# Fitting a minibinder to a DUF393 protein

The surface this binder covers is mostly helical, a stretch of aromatic and aliphatic side chains with several arginines and a lysine among them. It belongs to the target, a DUF393 domain-containing protein from Luteolibacter, whose sequence here may represent just one domain. The binder has 74 residues in three helices.

Target: MKTLRFYIHPECERCRRLSHFHRRFDWQHRIEHTTRTPATGELKPGQVVAQDIESGEYFQGHRAIQALCRTIPLYRIFLPLFWLKPVRDKLDLQLSGCVNGLCEV

Starting binder: GAGKTEDDAYEFVFTMINIYVKEYKKLKKKGDKKKLKKFKKYFKKALKDAKKESVNEEEAKKFAKISKKLLKKI

All structures and binding outcomes here come from computation, and none has been measured. Each step mutates the running best and is compared with it. Residues belong to the binder unless marked as the target's.

## Step 1: Positions 43 and 63

Problem: What does Phe43Leu/Phe63Trp, in helices 2 and 3, do to the starting design?

Solution: Computed binding goes down sharply. Leu43 keeps the contact with target Ile77. Phe63 lay against target Phe25, Leu74, Tyr75 and Phe78, but Trp63 holds only the first two. The larger ring may fit poorly, though neither mutation is tested alone.

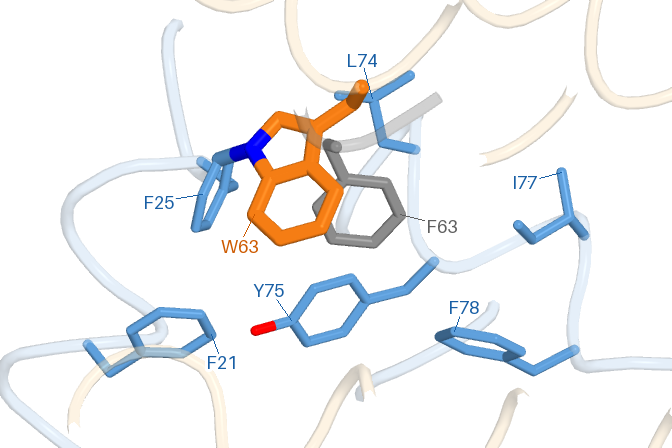
Phe63Trp with target Phe25, Leu74, Tyr75 and Phe78; close-ups show old side chains gray, new ones orange and target residues blue. Here and below, any dashes link polar atoms that lie close in one sampled model; the discussion ignores those that don't recur across predictions.

## Step 2: Positions 6 and 27

Problem: How does Glu6Thr/Leu27Gln, at opposite ends of helix 1, fare?

Solution: It ranks much lower. Thr6 loses the salt bridge to target Arg24. Gln27 still meets target Leu84, but a polar amide is probably a poorer partner for that leucine, which also loses touch with binder Phe39.

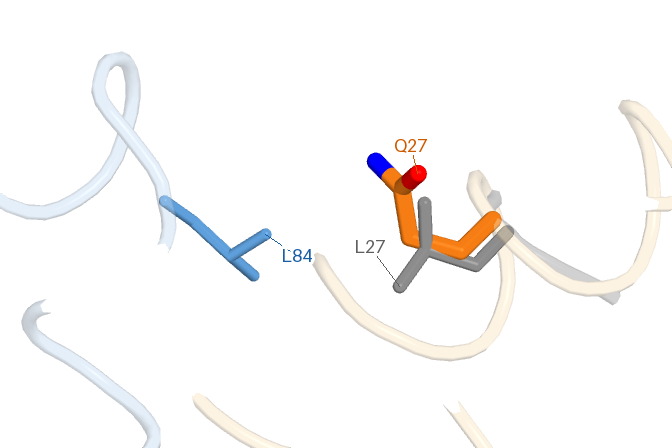
Leu27Gln beside target Leu84.

## Step 3: Positions 53 and 54

Problem: What follows from Glu53Lys/Ser54Gly at the end of helix 2?

Solution: Predicted affinity decreases. Glu53 paired with target Arg76, whereas Lys53 puts a positive charge near it, likely causing repulsion. Gly54 retains little of serine's contact with target Trp27.

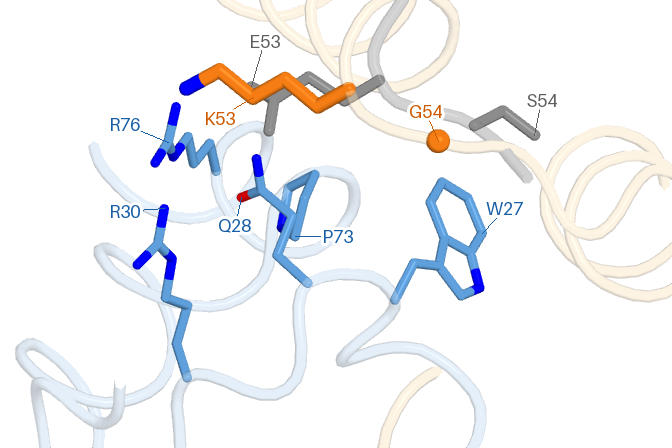
Glu53Lys/Ser54Gly with target Trp27, Pro73 and Arg76.

## Step 4: Positions 38 and 59

Problem: Does Lys38Arg/Glu59Lys, in helices 2 and 3, change the ranking?

Solution: The pair ranks far lower. Arg38 rests on target Trp83 as lysine did. The charge reversal at 59 removes a salt bridge to target Arg24, making it the likelier cause despite a new bridge from Asp8 to target Arg17.

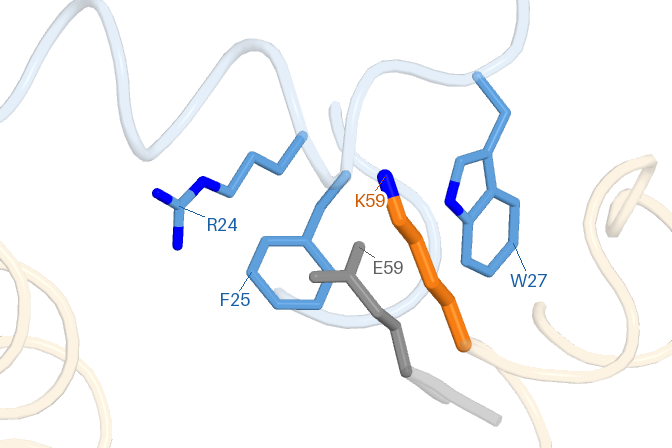
Glu59Lys near target Arg24, Phe25 and Trp27.

## Step 5: Positions 2 and 7

Problem: What comes of Ala2Ser/Asp7Lys, near the binder's N-terminus?

Solution: It is predicted to boost binding, and this design becomes the running best. Neither position touches the target steadily before or after, so contacts do not explain the gain.

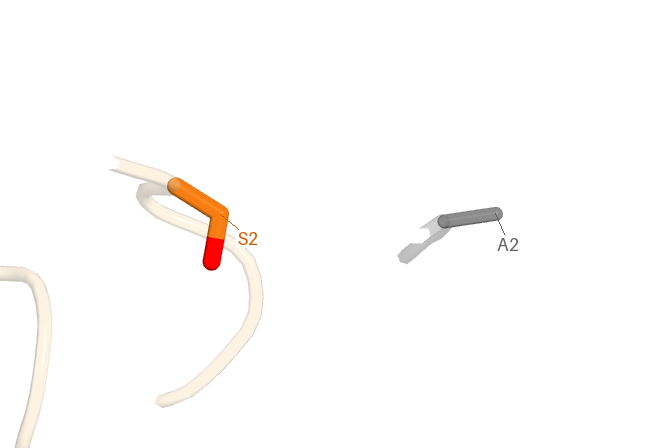
Ala2Ser, with the old binder laid onto the new pose and no target residue close enough to draw.

## Step 6: Positions 12 and 17

Problem: How does helix 1 respond to Phe12Gln/Ile17Arg?

Solution: The pair is computed to be highly unfavorable, and the binder can no longer be placed with confidence. Phe12 sat among target Phe21, His22, Tyr75 and Phe78, and Ile17 also touched that Phe78. Polar replacements presumably suit this largely water-avoiding cluster poorly.

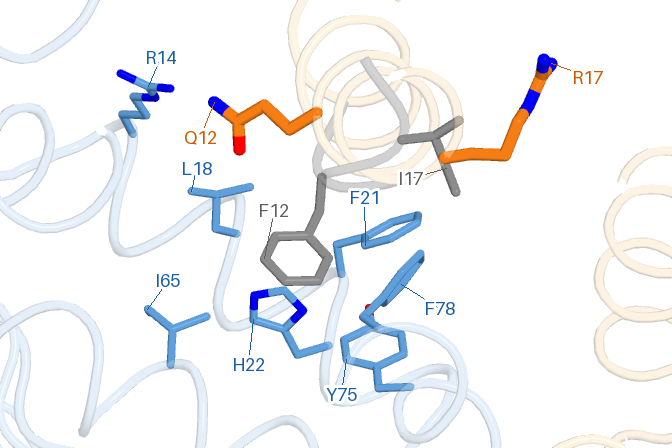
Phe12Gln/Ile17Arg with target Phe21, His22, Tyr75 and Phe78.

## Step 7: Positions 19 and 53

Problem: What is the effect of Ile19Asp/Glu53Leu, in helices 1 and 2?

Solution: Predicted affinity decreases steeply. Asp19 forms a salt bridge with target Lys90 but gives up isoleucine's packing against target Val87. Leu53 keeps target Pro73 while losing the bridge to target Arg76. Either loss could matter.

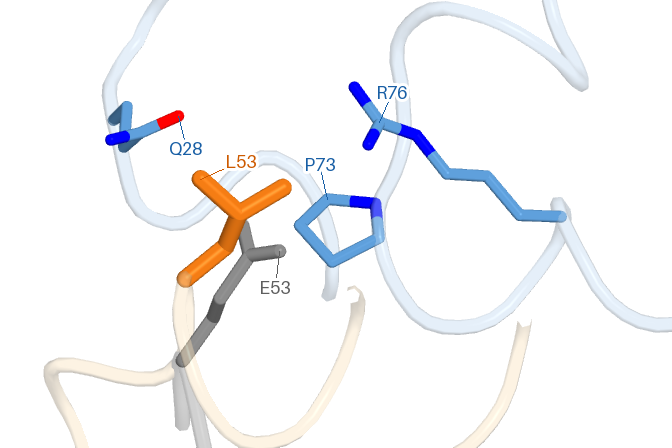
Glu53Leu near target Pro73 and Arg76.

## Step 8: Positions 47 and 67

Problem: Where does Leu47Tyr/Ser67Glu, in helices 2 and 3, rank?

Solution: Far below the running best. Leu47 nestled against target Ile77, which Tyr47 only grazes. Glu67 presses closer to that isoleucine than serine did, so a charge may be intruding on a nonpolar patch.

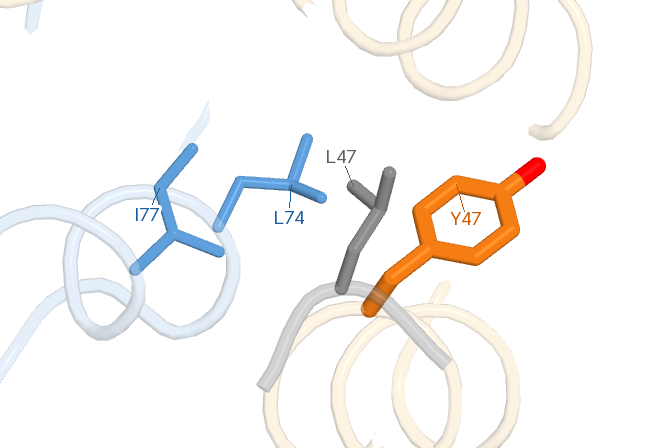
Leu47Tyr with target Leu74 and Ile77.

## Step 9: Positions 19 and 67

Problem: What happens with Ile19Met/Ser67Glu?

Solution: Computed binding again goes down substantially. Met19 keeps target Val87 and trades target Lys90 for Leu81 and Leu91, while Phe12 and Met16 each lose a partner. Glu67 has no lasting contact this time, so if it is responsible, touching target Ile77 cannot be the whole reason.

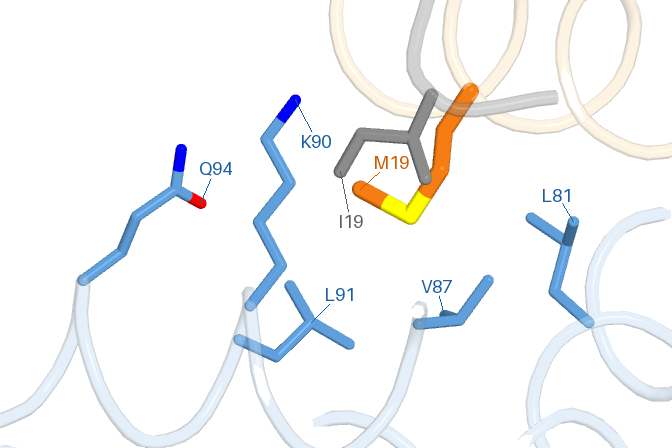
Ile19Met among target Leu81, Val87, Lys90 and Leu91.

## Step 10: Positions 50 and 53

Problem: How does Ala50Asn/Glu53Met, late in helix 2, compare?

Solution: Predicted affinity increases, and both mutations join the running best. Alanine simply touched target Pro73 and Leu74; the amide of Asn50 hydrogen-bonds to the backbone of that Leu74. Met53 gives up the bridge to target Arg76 but covers both the proline and the leucine. Tyr42 also gains a hydrogen bond to the target's Arg76 backbone. Together these appear to outweigh the lost charge pair.

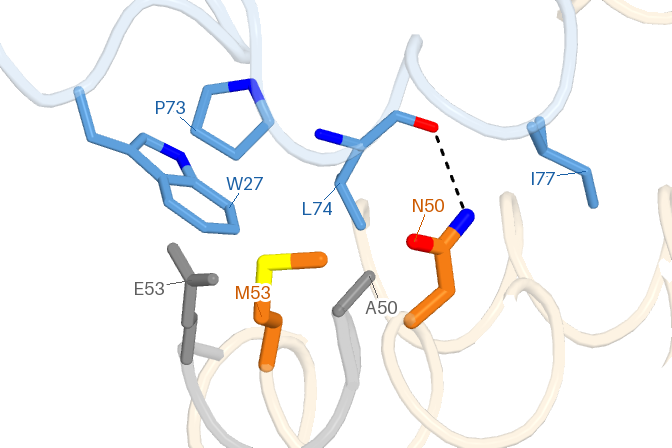
Ala50Asn/Glu53Met with target Pro73 and Leu74, the old binder laid onto the new pose.

## Step 11: Positions 6 and 67

Problem: What does Glu6Ala/Ser67Gln, in helices 1 and 3, bring?

Solution: It is predicted to diminish binding greatly. Position 6 now has no steady contact as either residue. Gln67 reaches target Ile77, which serine only brushed, while Phe12, Val13 and Met16 each lose a partner. The longer side chain may disturb how the helices sit.

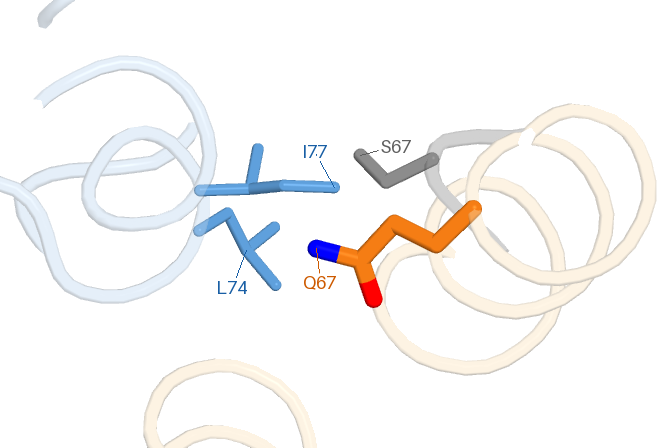
Ser67Gln near target Leu74 and Ile77, the old binder laid onto the new pose.

## Step 12: Positions 6 and 15

Problem: And Glu6Ala/Thr15Tyr, both in helix 1?

Solution: Computed binding is essentially unchanged, so the running best stays. Thr15 skimmed target Arg14; Tyr15 lies against target Leu91 and hydrogen-bonds to target Gln94, with no net benefit. Ala6, still out of contact, seems tolerated, pointing to Gln67 as the problem in step 11.

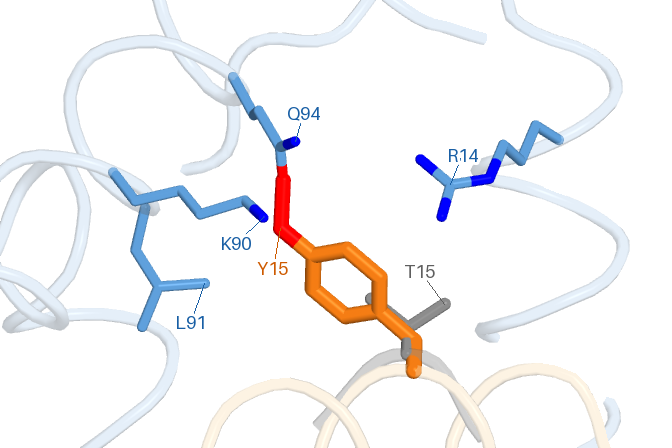
Thr15Tyr with target Arg14, Leu91 and Gln94.

## Step 13: Positions 4 and 60

Problem: How does Lys4Phe/Ala60Met, in helices 1 and 3, turn out?

Solution: It is computed to be strongly unfavorable. Position 4 stays clear of the target. Ala60 touched target Trp27, whereas Met60 meets target Leu74, and Tyr42 loses its backbone hydrogen bond. The added bulk may shift the binder.

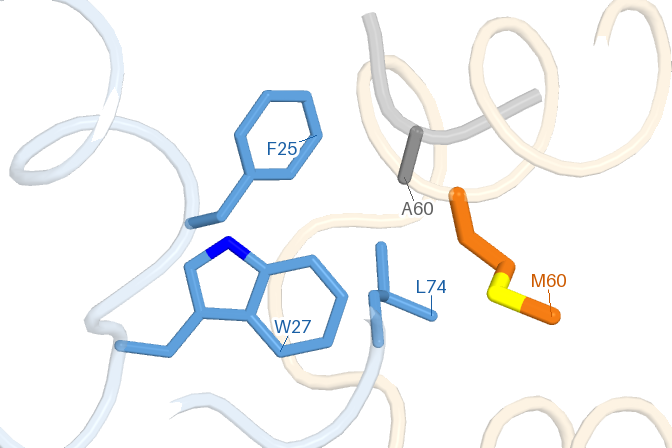
Ala60Met with target Phe25, Trp27 and Leu74.

## Step 14: Positions 9 and 15

Problem: What does Ala9Pro/Thr15Tyr do in helix 1?

Solution: Predicted affinity decreases markedly. Pro9 moves against target Phe21, which alanine scarcely reached, while Tyr10, Phe12 and Val13 all lose that ring. Tyr15 makes only glancing contacts. Since it was tolerated in step 12, helix distortion by proline is the likelier cause.

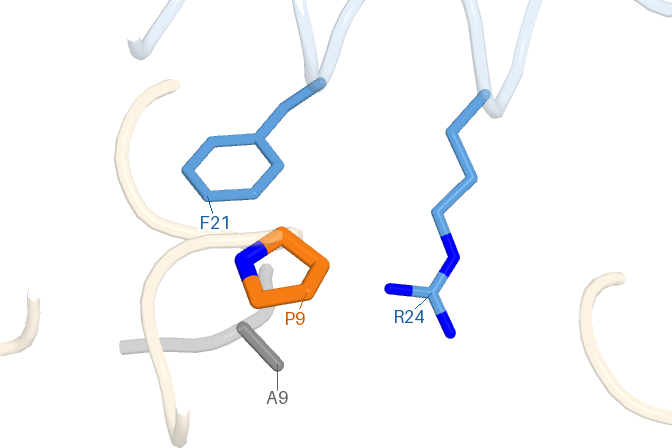
Ala9Pro near target Phe21 and Arg24, the old binder laid onto the new pose.

## Step 15: Positions 47 and 59

Problem: What is the result of Leu47Tyr/Glu59Val?

Solution: This design ranks much lower. Tyr47 again loosens leucine's hold on target Ile77. Val59 still touches target Arg24 and Phe25 but cannot form a salt bridge. Both changes echo earlier losses, and their shares cannot be separated.

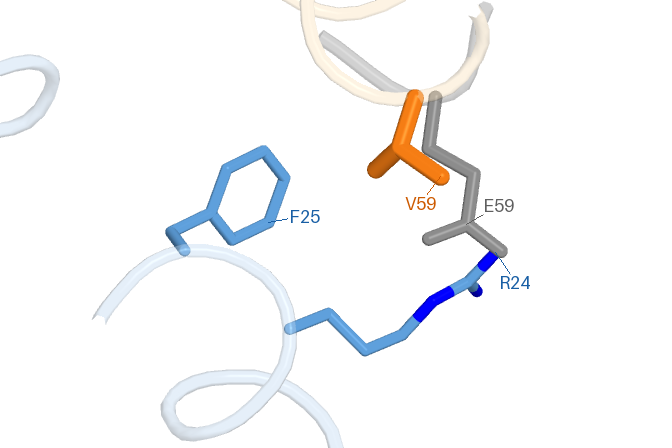
Glu59Val beside target Arg24 and Phe25.

## Step 16: Positions 3 and 6

Problem: Does Gly3Ile/Glu6Ala, in the opening loop and helix 1, make a difference?

Solution: The ranking is about level, and the running best is retained. Neither position engages the target steadily before or after, consistent with the lack of effect.

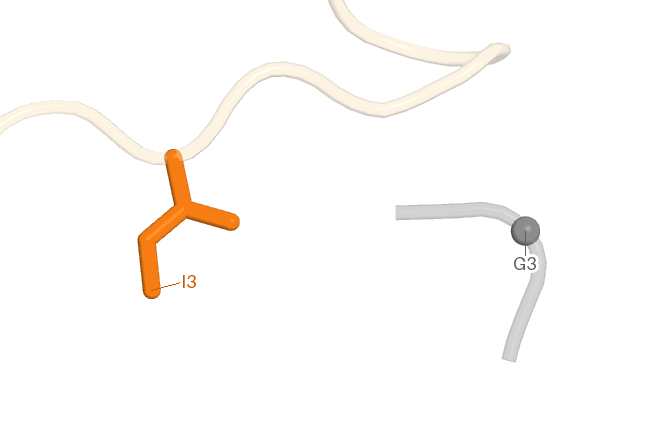
Gly3Ile, with the old binder laid onto the new pose and no target residue near enough to show.

## Step 17: Positions 11 and 46

Problem: How does Glu11Asp/Ala46Pro, in helices 1 and 2, perform?

Solution: Computed binding goes down drastically, leaving no reliable pose. Glu11 bridged target Arg14 and Arg17, and Ala46 touched target Ile77. The shorter aspartate may not reach both arginines, and proline could kink helix 2.

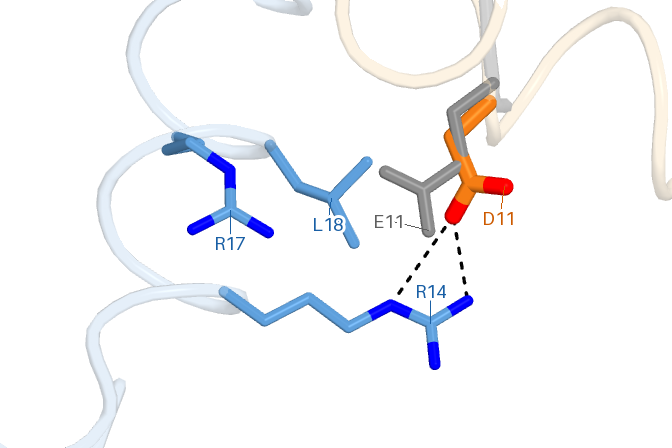
Glu11Asp with target Arg14, Arg17 and Leu18.

## Step 18: Positions 12 and 16

Problem: What about Phe12Tyr/Met16Leu, a turn apart on helix 1?

Solution: The pair is predicted to diminish binding severely, and the binder's placement becomes uncertain. Both original residues touched target Ile65 and Phe78, with Met16 also reaching target Leu81 and Phe82. This site may lack room for an added hydroxyl or a branched side chain.

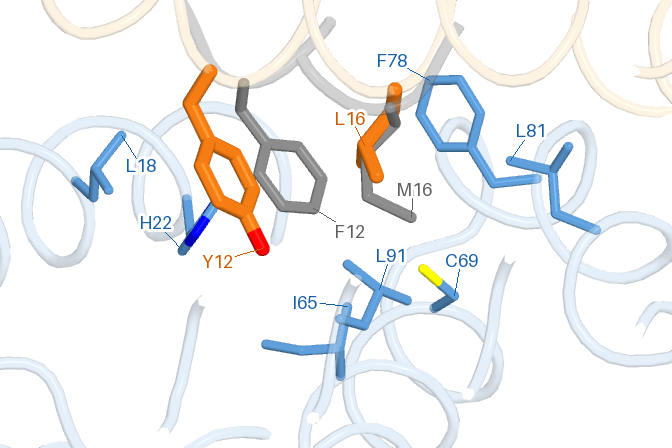
Phe12Tyr/Met16Leu among target His22, Ile65, Phe78 and Leu81.

## Step 19: Positions 23 and 60

Problem: Where does Glu23Ala/Ala60Gly, in helices 1 and 3, land?

Solution: Predicted affinity holds roughly steady, and neither mutation is kept. Contacts fade between position 23 and target Pro86 and Val87, and between position 60 and target Trp27. They may contribute little, or new ones, such as Glu57 with target Trp27, may compensate.

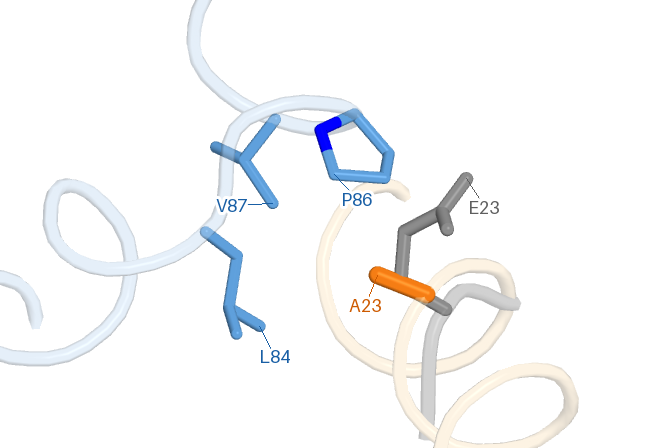
Glu23Ala near target Leu84, Pro86 and Val87.

## What this target wants

The best design carries Ala2Ser/Asp7Lys/Ala50Asn/Glu53Met. It ranks far higher than the start, with a confidently predicted interface.

Final binder: GSGKTEKDAYEFVFTMINIYVKEYKKLKKKGDKKKLKKFKKYFKKALKDNKKMSVNEEEAKKFAKISKKLLKKI

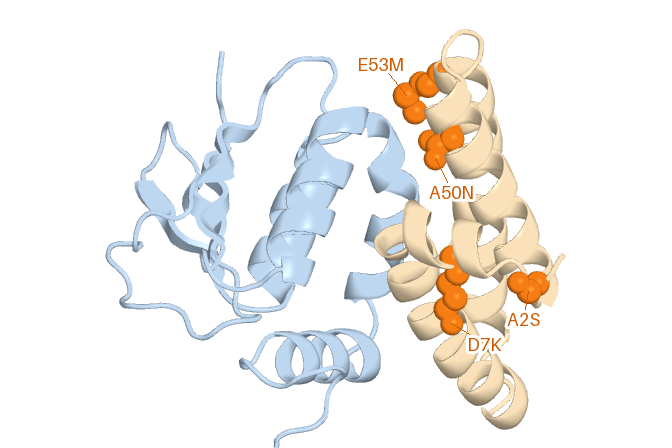
The final complex, target pale blue and binder pale orange, with side chains that differ from the start as orange spheres.

Although mutations came in pairs, leaving individual roles inferred, the predictions favor a closely fitted nonpolar center. Phe12, Met16, Ile17 and Phe63 gather around target Phe78, while Phe43, Ala46 and Leu47 cover target Ile77. Ile19 meets target Val87, and Leu27, Phe39 and Tyr42 line the target's Pro80 to Leu84 stretch.

Around that center, they favor glutamates at 11 and 59 facing target arginines, and Asn50 with Met53 for backbone hydrogen bonding and packing at target Leu74. Small residues appear to suit 60 and 67. Ser2 with Lys7 is also favored, for reasons the contacts leave open.

The predictions argue against polar or reshaped side chains in the center, lysine facing target Arg24 or Arg76, and proline within the helices. An extra contact alone is no guarantee of better computed binding.